The most distinctive residue of this site is an arginine on the target's last long helix. It is positively charged, yet it sits beside a proline, an isoleucine and several alanines, so a binder must answer a charge and cover a greasy surface in almost the same place. The target is a polyketide cyclase from Micrococcales, and the sequence shown may be only one domain of it. The binder is a minibinder of 79 residues.

Target sequence: MAATIWATRRSCRATGAAAPEVVWERYSTPTRWTQWAPHLTGVQASTPVIRAGTTGTVTALHVVRARFVVAEVDEAARSWSWTVRTGPVRLHLEHTVTGARDGGTSTGLSVEGPGLVVAAYLPIAARALQRLVTP

Starting binder sequence: NVEIDPNGKPIVTVTIKRSEVKKVMDVASKVASGKHDPEEIFEELEKMDDEELYQVFLIVLFAAAPNLIRVRFVVVPDN

A model of the two together, with the target as the first chain:
Amino acid sequence: MAATIWATRRSCRATGAAAPEVVWERYSTPTRWTQWAPHLTGVQASTPVIRAGTTGTVTALHVVRARFVVAEVDEAARSWSWTVRTGPVRLHLEHTVTGARDGGTSTGLSVEGPGLVVAAYLPIAARALQRLVTP
Amino acid sequence: NVEIDPNGKPIVTVTIKRSEVKKVMDVASKVASGKHDPEEIFEELEKMDDEELYQVFLIVLFAAAPNLIRVRFVVVPDN
């Protein structure tokens, strides 16, 4: 049976004390991604702050290289989306940032892609999101 | 420094303690089979530490895209 018969979409959310503007800066500045997402061990981006059309590469776990394209960035809503490709594997990721009680942040992530890869990736991403929302 | 095989594919080394091999391979197999309740799978993955999650992810990535990387397993003593 083929390992990736179906594309699927799964989501997760993290809430923490970091202010929404801090979380947004961490998302929107690719050189900061390795600071809160420990599975990312290298990042290069075509712009220092993401915008629609920003391209680049990420390295996961020192060895898995993927190309990315930022699809949408909505500064006012503090949401953005991007597509990440490594060989035949393509993921589409959508991020949201909203305020939470006491000045903190709730951030959401939706990942669409091959079901096996999404299932294995989402818990890694959830751990990174918890770091992202920590002051 | 990424190791490359003779055909130009990156070689990913997954180092696993002997006592943990069954756990990591059983979870990776459950993810790869697609036959299990997604909620059960996520509960099992949440119990794993970061290193185990990365090992499972690399194995699953290899299963989903075997021409992308070559995986070399290194089994080491527990101590």
């Amino acid at each position: 049976m083929a390992a990736t018969i179906w594309a699927t979409r799964r989501s997760c959310r993290a809430t923490g004390a970091a202010a929404p503007e801090v979380v947004w800066e961490r998302y929107s500045t690719p050189t900061r991604w390795t600071q809160w997402a420990p599975h990312l061990t290298g990042v290069q981006a075509s712009t220092p702050v993401i915008r629609a059309g920003t391209t680049g590469t990420v390295t996961a776990l020192h060895v898995v290289r993927a190309r990315f394209v930022v699809a949408e960035v909505d500064e006012a809503a503090r949401s953005w989306s991007w597509t990440v490709r490594t060989g035949p594997v393509r993921l589409h990721l959508e991020h949201t940032v909203t305020g939470a009680r006491d000045g903190g942040t709730s951030t959401g992530l939706s990942v669409e892609g091959p079901g096996l890869v999404v299932a294995a990736y989402l818990p890694i991403a959830a751990r990174a999101l918890q770091r992202l929302v920590t002051p | 420094n990424v190791e490359i095989d003779p055909n130009g594919k990156p070689i990913v080394t997954v180092t696993i303690k002997r006592s943990e091999v069954k756990k990591v391979m059983d979870v990776a197999s459950k993810v790869a089979s697609g036959k299990h309740d997604p909620e059960e799978i996520f509960e099992e993955l949440e119990k794993m530490d970061d290193e185990e999650l990365y090992q499972v992810f690399l194995i699953v990535l290899f299963a989903a895209a075997p021409n992308l990387i070559r995986v070399r397993f290194v089994v080491v003593p527990d101590n």

That arginine is Arg127 of the target. In the starting design, the backbones of the binder's Glu46 and Met48 hydrogen-bonded to it, and the side chain of binder Asp50 formed a salt bridge with it. Around this point, the binder's helix 3 laid Leu53, Tyr54, Phe57, Leu58, Val60 and Leu61 across the target, helix 2 added Phe42 and Leu45 near target Pro123, and Glu39 paired with target Arg10. The loop residues Ala65 and Leu68 touched target Pro88 and Thr86. Structures and verdicts alike came from computation, not from the bench, so every statement about binding here is a prediction.

Trial 1 made the mutation L53I, on helix 3 of the binder. Its effect on binding was predicted to be negative, so the starting design remained the best design so far. Leu53 had rested against Pro123, Ile124 and Arg127 of the target, while Ile53 could not be placed there with confidence. Both side chains are greasy and equal in size, so the likely difference is shape: isoleucine branches closer to the backbone.

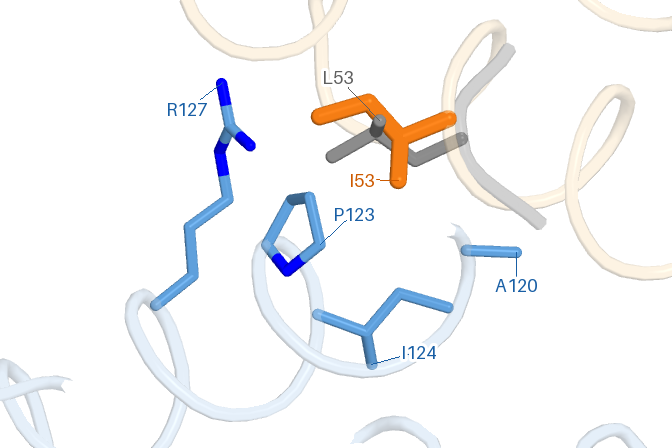
L53I beside target residues Ala120, Pro123, Ile124 and Arg127, with the old side chain in gray, the new one in orange and the target's residues in blue. The close-ups each come from a single predicted structure, whose polar contacts are dashed; a bond that most other predictions lack is treated as absent in the text.

Trial 2 made the mutation Y54R, one position further along helix 3. The interface was predicted to be plausibly less stable than before, and the mutation was not kept. Tyr54 had nestled among His39, Leu61 and Ile124 of the target, and the model gave Arg54 no dependable position among them. A likely reason is that arginine brings a positive charge and no aromatic ring to a largely apolar pocket.

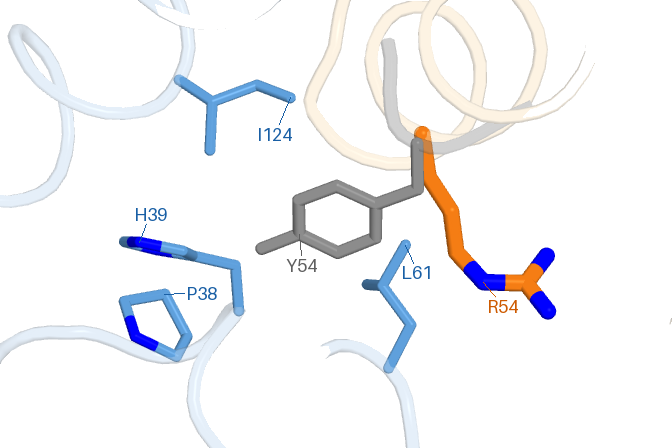
Y54R beside target residues Pro38, His39, Leu61 and Ile124.

Trial 3 made the mutation A63F, near the end of helix 3. The predicted strength of binding persisted, about level with the best design so far, which stayed unchanged. Ala63 had made only a glancing contact with target Ala3, and Phe63 found no lasting contact of its own. The added ring probably had nothing to cover.

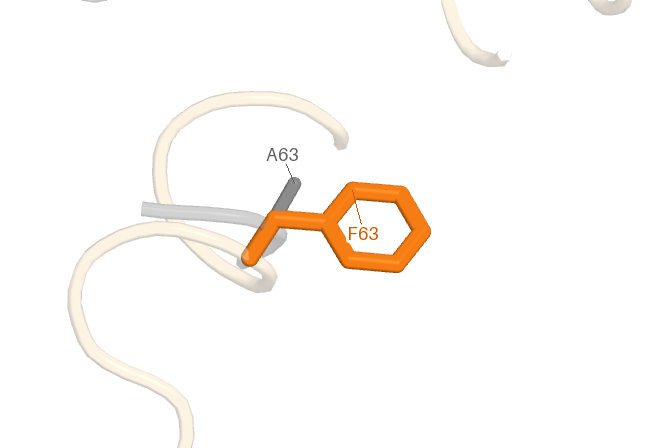
A63F, where no target residue is close enough to be drawn.

Trial 4 made the mutation V31I, on helix 1. Its effect on binding was predicted to be positive, and Ile31 was carried forward in a new best design. Val31 had only grazed Leu116, Ala119 and Ala120 of the target, whereas Ile31 settled firmly against Leu116. The extra carbon plausibly filled space that valine had left open.

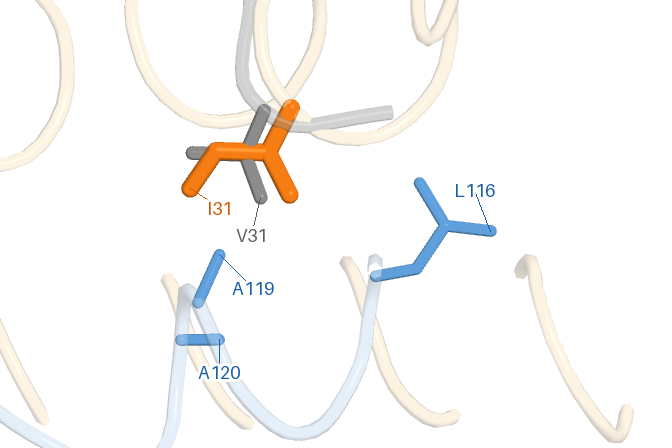
V31I beside target residues Leu116, Ala119 and Ala120.

Trial 5 made the mutations F42I + L53K + Y54Q, the first on helix 2 and the others on helix 3. The interface was predicted to be plausibly far less stable, and none of the three was kept. Phe42 had covered Arg10, Ala119, Leu122 and Pro123 of the target, Leu53 had touched Pro123 and Arg127, and Tyr54 had held its usual three partners. None of the replacements was placed with confidence. Lys53 also put a positive charge near target Arg127, which may have hurt, but the trial cannot divide the loss among its mutations.

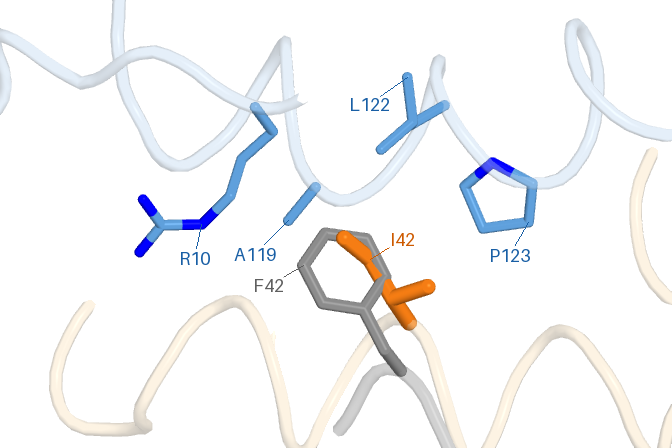
F42I, one of this trial's mutations, beside target residues Arg10, Ala119, Leu122 and Pro123.

Trial 6 made the mutations V2I + Y54I + L68W, with positions 2 and 68 in loops and position 54 on helix 3. The predicted strength of binding shrank greatly, and the best design so far stood. Val2 had touched target Val63, Tyr54 had touched His39, Leu61 and Ile124, and Leu68 had touched Thr86. All three new side chains were left without a trustworthy position. All were apolar, so greasiness alone was evidently not enough, though which change did the most harm is unknown.

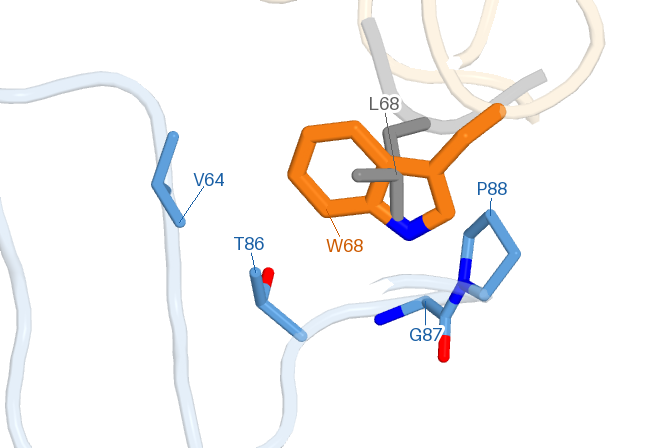
L68W, one of this trial's mutations, beside target residues Val64, Thr86, Gly87 and Pro88.

Trial 7 made the mutations V2E + E39K + Y54F, in a loop, on helix 2 and on helix 3. The effect on binding was predicted to be strongly negative, and all three were dropped. Val2 had lain on target Val63, Glu39 had stood loosely near target Arg10, and Tyr54 had kept its three contacts; none of the replacements was confidently placed. E39K set a positive charge opposite a positive arginine, a probable cost. Y54F removed only a hydroxyl, but its share of the loss cannot be separated out.

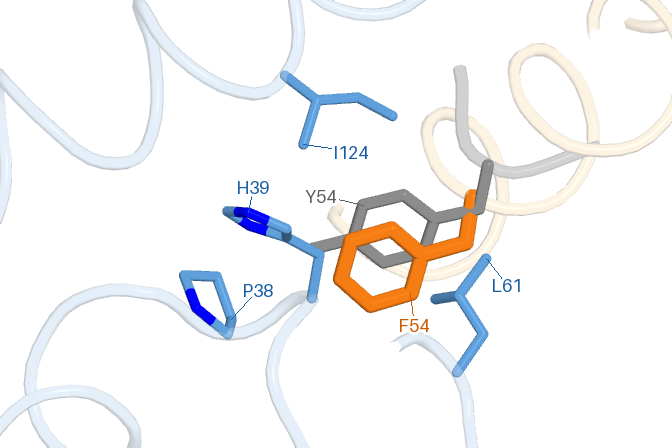
Y54F, one of this trial's mutations, beside target residues Pro38, His39, Leu61 and Ile124.

Trial 8 made the mutation L61D, on helix 3. The interface was predicted to be plausibly far less stable, and Leu61 stayed. Leu61 had packed against target Val64, and Asp61 was given no reliable pose there. A negative charge is a poor match for valine, which offers it no polar partner.

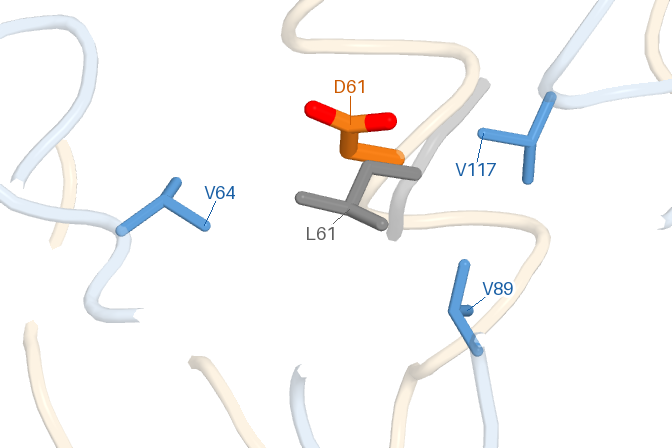
L61D beside target residues Val64, Val89 and Val117, with the variant laid onto the earlier design's pose.

Trial 9 made the mutation F42I, this time alone. The predicted strength of binding persisted at about the same level, so Phe42 was retained. Phe42 had spread over Arg10, Ala119, Leu122 and Pro123 of the target, and Ile42 kept only Arg10. The lost contacts do not explain so small an effect. The result does suggest that the large loss in trial 5 owed more to the changes at 53 and 54, or to the combination, than to this one.

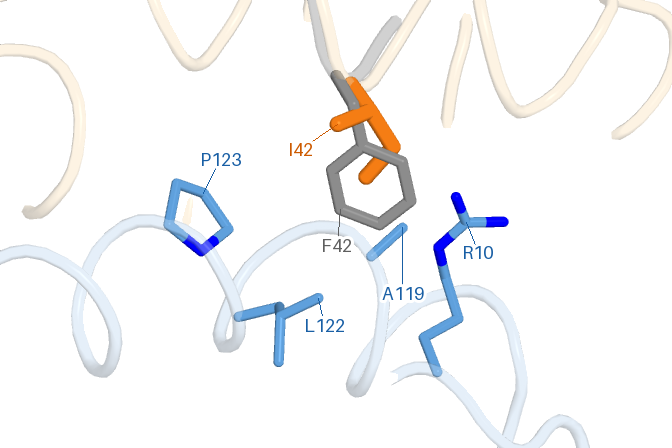
F42I beside target residues Arg10, Ala119, Leu122 and Pro123.

Trial 10 made the mutations I31F + L45Y + L61I, on helices 1, 2 and 3. The effect on binding was predicted to be negative, and none was carried forward. Phe31 gave up Leu116 of the target for Ala119 and Ala120. Tyr45 kept Pro123, added Ala120, and hydrogen-bonded through its side chain to the backbone of Ala120. Ile61 held on to Val64 just as leucine had. The contacts do not account for the loss, though the departure from Leu116 is one candidate.

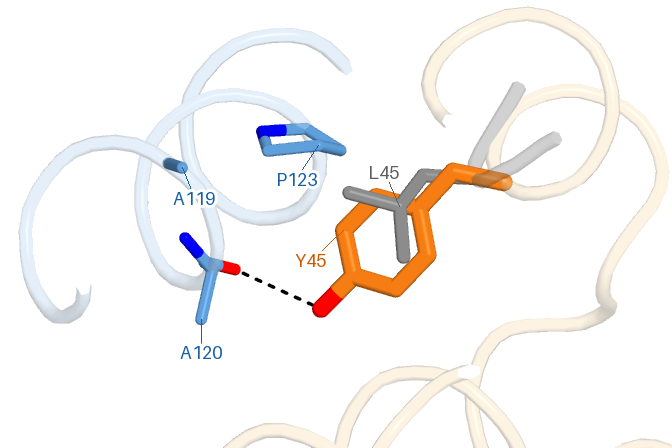
L45Y, one of this trial's mutations, beside target residues Ala119, Ala120 and Pro123.

Trial 11 made the mutation E39W, on helix 2. The interface was predicted to be plausibly less stable, and Glu39 remained. Glu39 had stood only loosely by target Arg10, and Trp39 was not placed with confidence. Tryptophan cannot offer arginine the opposite charge that glutamate does, which probably mattered even at a loose contact.

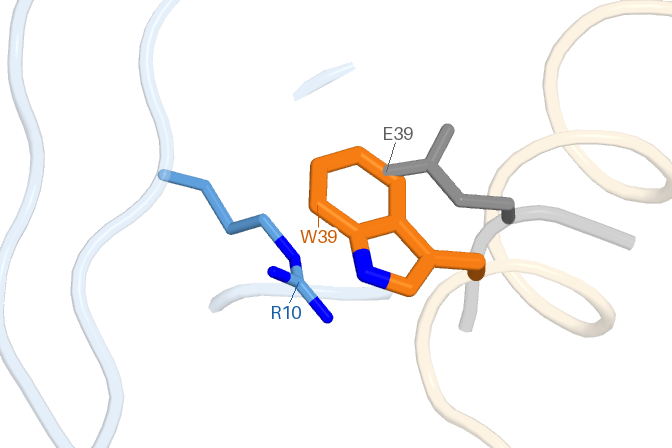
E39W beside target residue Arg10.

Trial 12 made the mutation L68R, in the binder's final loop. The predicted strength of binding shrank greatly, and Leu68 stayed. Leu68 had rested on target Thr86, and Arg68 had no dependable position. A long, charged side chain was probably a poor substitute for a compact, greasy one here.

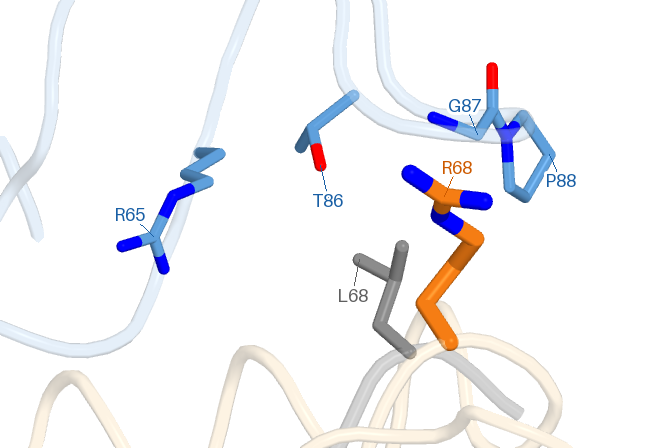
L68R beside target residues Arg65, Thr86, Gly87 and Pro88.

Trial 13 made the mutation L58P, in the body of helix 3. Its effect on binding was predicted to be negative, and it was not kept. Leu58 had packed against target Leu61, and Pro58 had no confident placement. Proline generally disrupts the middle of a helix, and this helix carries much of the interface.

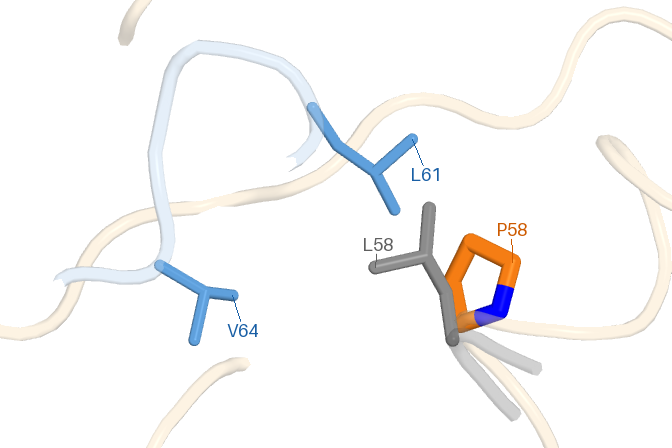
L58P beside target residues Leu61 and Val64.

Trial 14 made the mutation E46M, on helix 2. The interface was predicted to be plausibly far more stable, and Met46 was carried forward in a new best design. The side chain of Glu46 had no listed contact, while Met46 lay over Pro123 and Ala126 of the target. The hydrogen bond to Arg127 survived, since it comes from the binder's backbone. Nearby, Ile31 gained Ala120, and Phe42 exchanged Arg10 for Ala126. A long, uncharged side chain plausibly suited this greasy patch better than an acid.

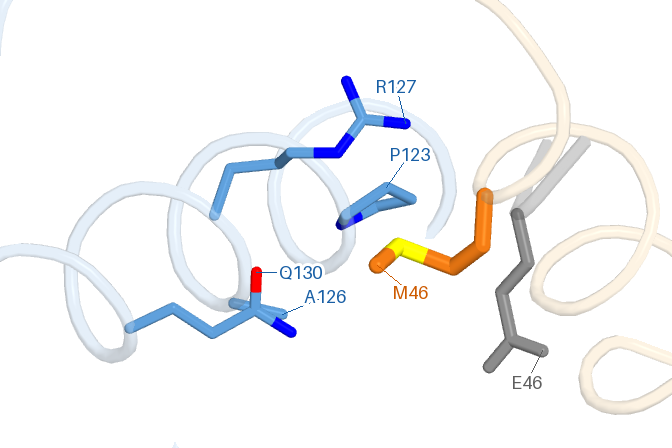
E46M beside target residues Pro123, Ala126, Arg127 and Gln130.

Trial 15 made the mutation A65F, in the loop after helix 3. The predicted strength of binding held at about the same level, and Ala65 was retained. Ala65 had touched only Pro88 of the target; Phe65 also reached Val89, Pro114 and Val117. Elsewhere, Asp50 gained a salt bridge with Arg131, but Leu53 lost its contact with Arg127. The wider contact brought no clear predicted benefit, and the contacts do not fully say why.

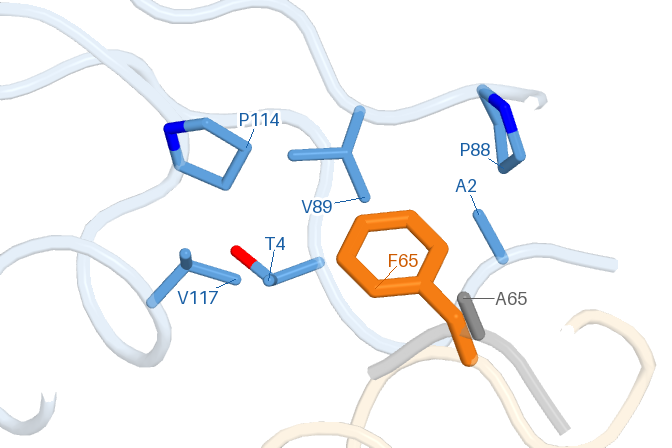
A65F beside target residues Ala2, Thr4, Pro88, Val89, Pro114 and Val117.

Trial 16 made the mutations A32I + L58F + A65F, on helix 1, on helix 3 and in the following loop. The effect on binding was predicted to be positive, and all three were carried forward. Ile32 grazed target Leu116 much as Ala32 had, Phe58 kept Leu61, and Phe65 again spread over Pro88, Val89, Pro114 and Val117. Binder Pro10 gained Val63, while Ile31 lost Ala120, Leu53 lost Arg127 and Leu61 lost Val64. Since A65F alone had been neutral, the gain needed at least one of its companions, but the contacts do not show which.

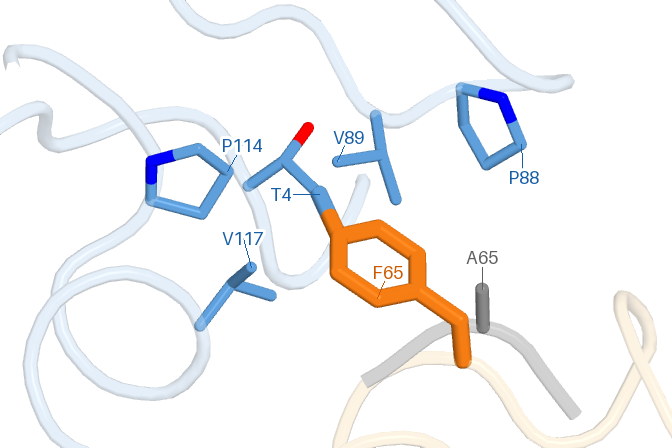
A65F, one of this trial's mutations, beside target residues Thr4, Pro88, Val89, Pro114 and Val117.

The overall best was therefore the design from trial 16, predicted to bind far better than the start. It carried V31I + A32I + E46M + L58F + A65F.

Final binder sequence: NVEIDPNGKPIVTVTIKRSEVKKVMDVASKIISGKHDPEEIFEELMKMDDEELYQVFFIVLFAAFPNLIRVRFVVVPDN

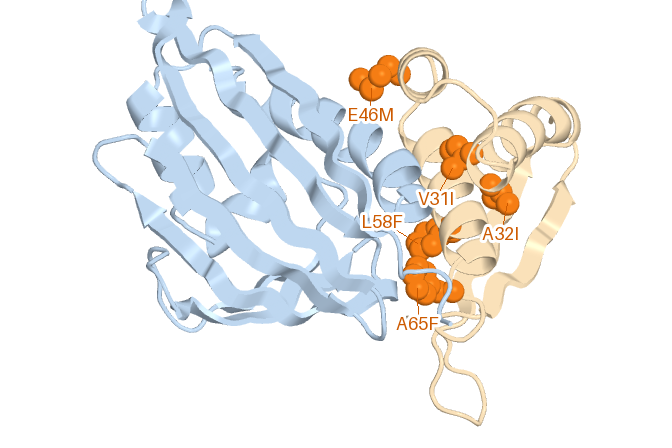
The whole final complex, with the target in pale blue, the binder in pale orange and the side chains that differ from the start as orange spheres.

The predictions favored a binder that covered this target's greasy helix while answering its arginines at the edges. Helix 3 carried much of the interface. Position 53 favored leucine over isoleucine, and lysine fared badly in company. Position 54 favored tyrosine: arginine alone was worse, and glutamine, isoleucine and phenylalanine all appeared in combinations that lost heavily. Position 61 called for an apolar side chain and not aspartate. Position 58 accepted phenylalanine within a winning combination, but not proline.

Around target Pro123 and Ala126, a long apolar side chain such as Met46 was the clearest single gain, while position 42 tolerated either phenylalanine or isoleucine when tested before that change. Isoleucine at 31 suited target Leu116. In the loops, Leu68 was best left alone, and Phe65 helped, if at all, only with its partners.

For the charges, the predictions favored an acid at 39 facing target Arg10. Asp50, which bridged Arg127 and Arg131 in the final model, was never varied, so its importance is inferred from its contacts alone. What to avoid was a charge placed against the apolar surface, a positive charge facing the target's arginines, a proline within helix 3, and the assumption that more contact always means tighter predicted binding.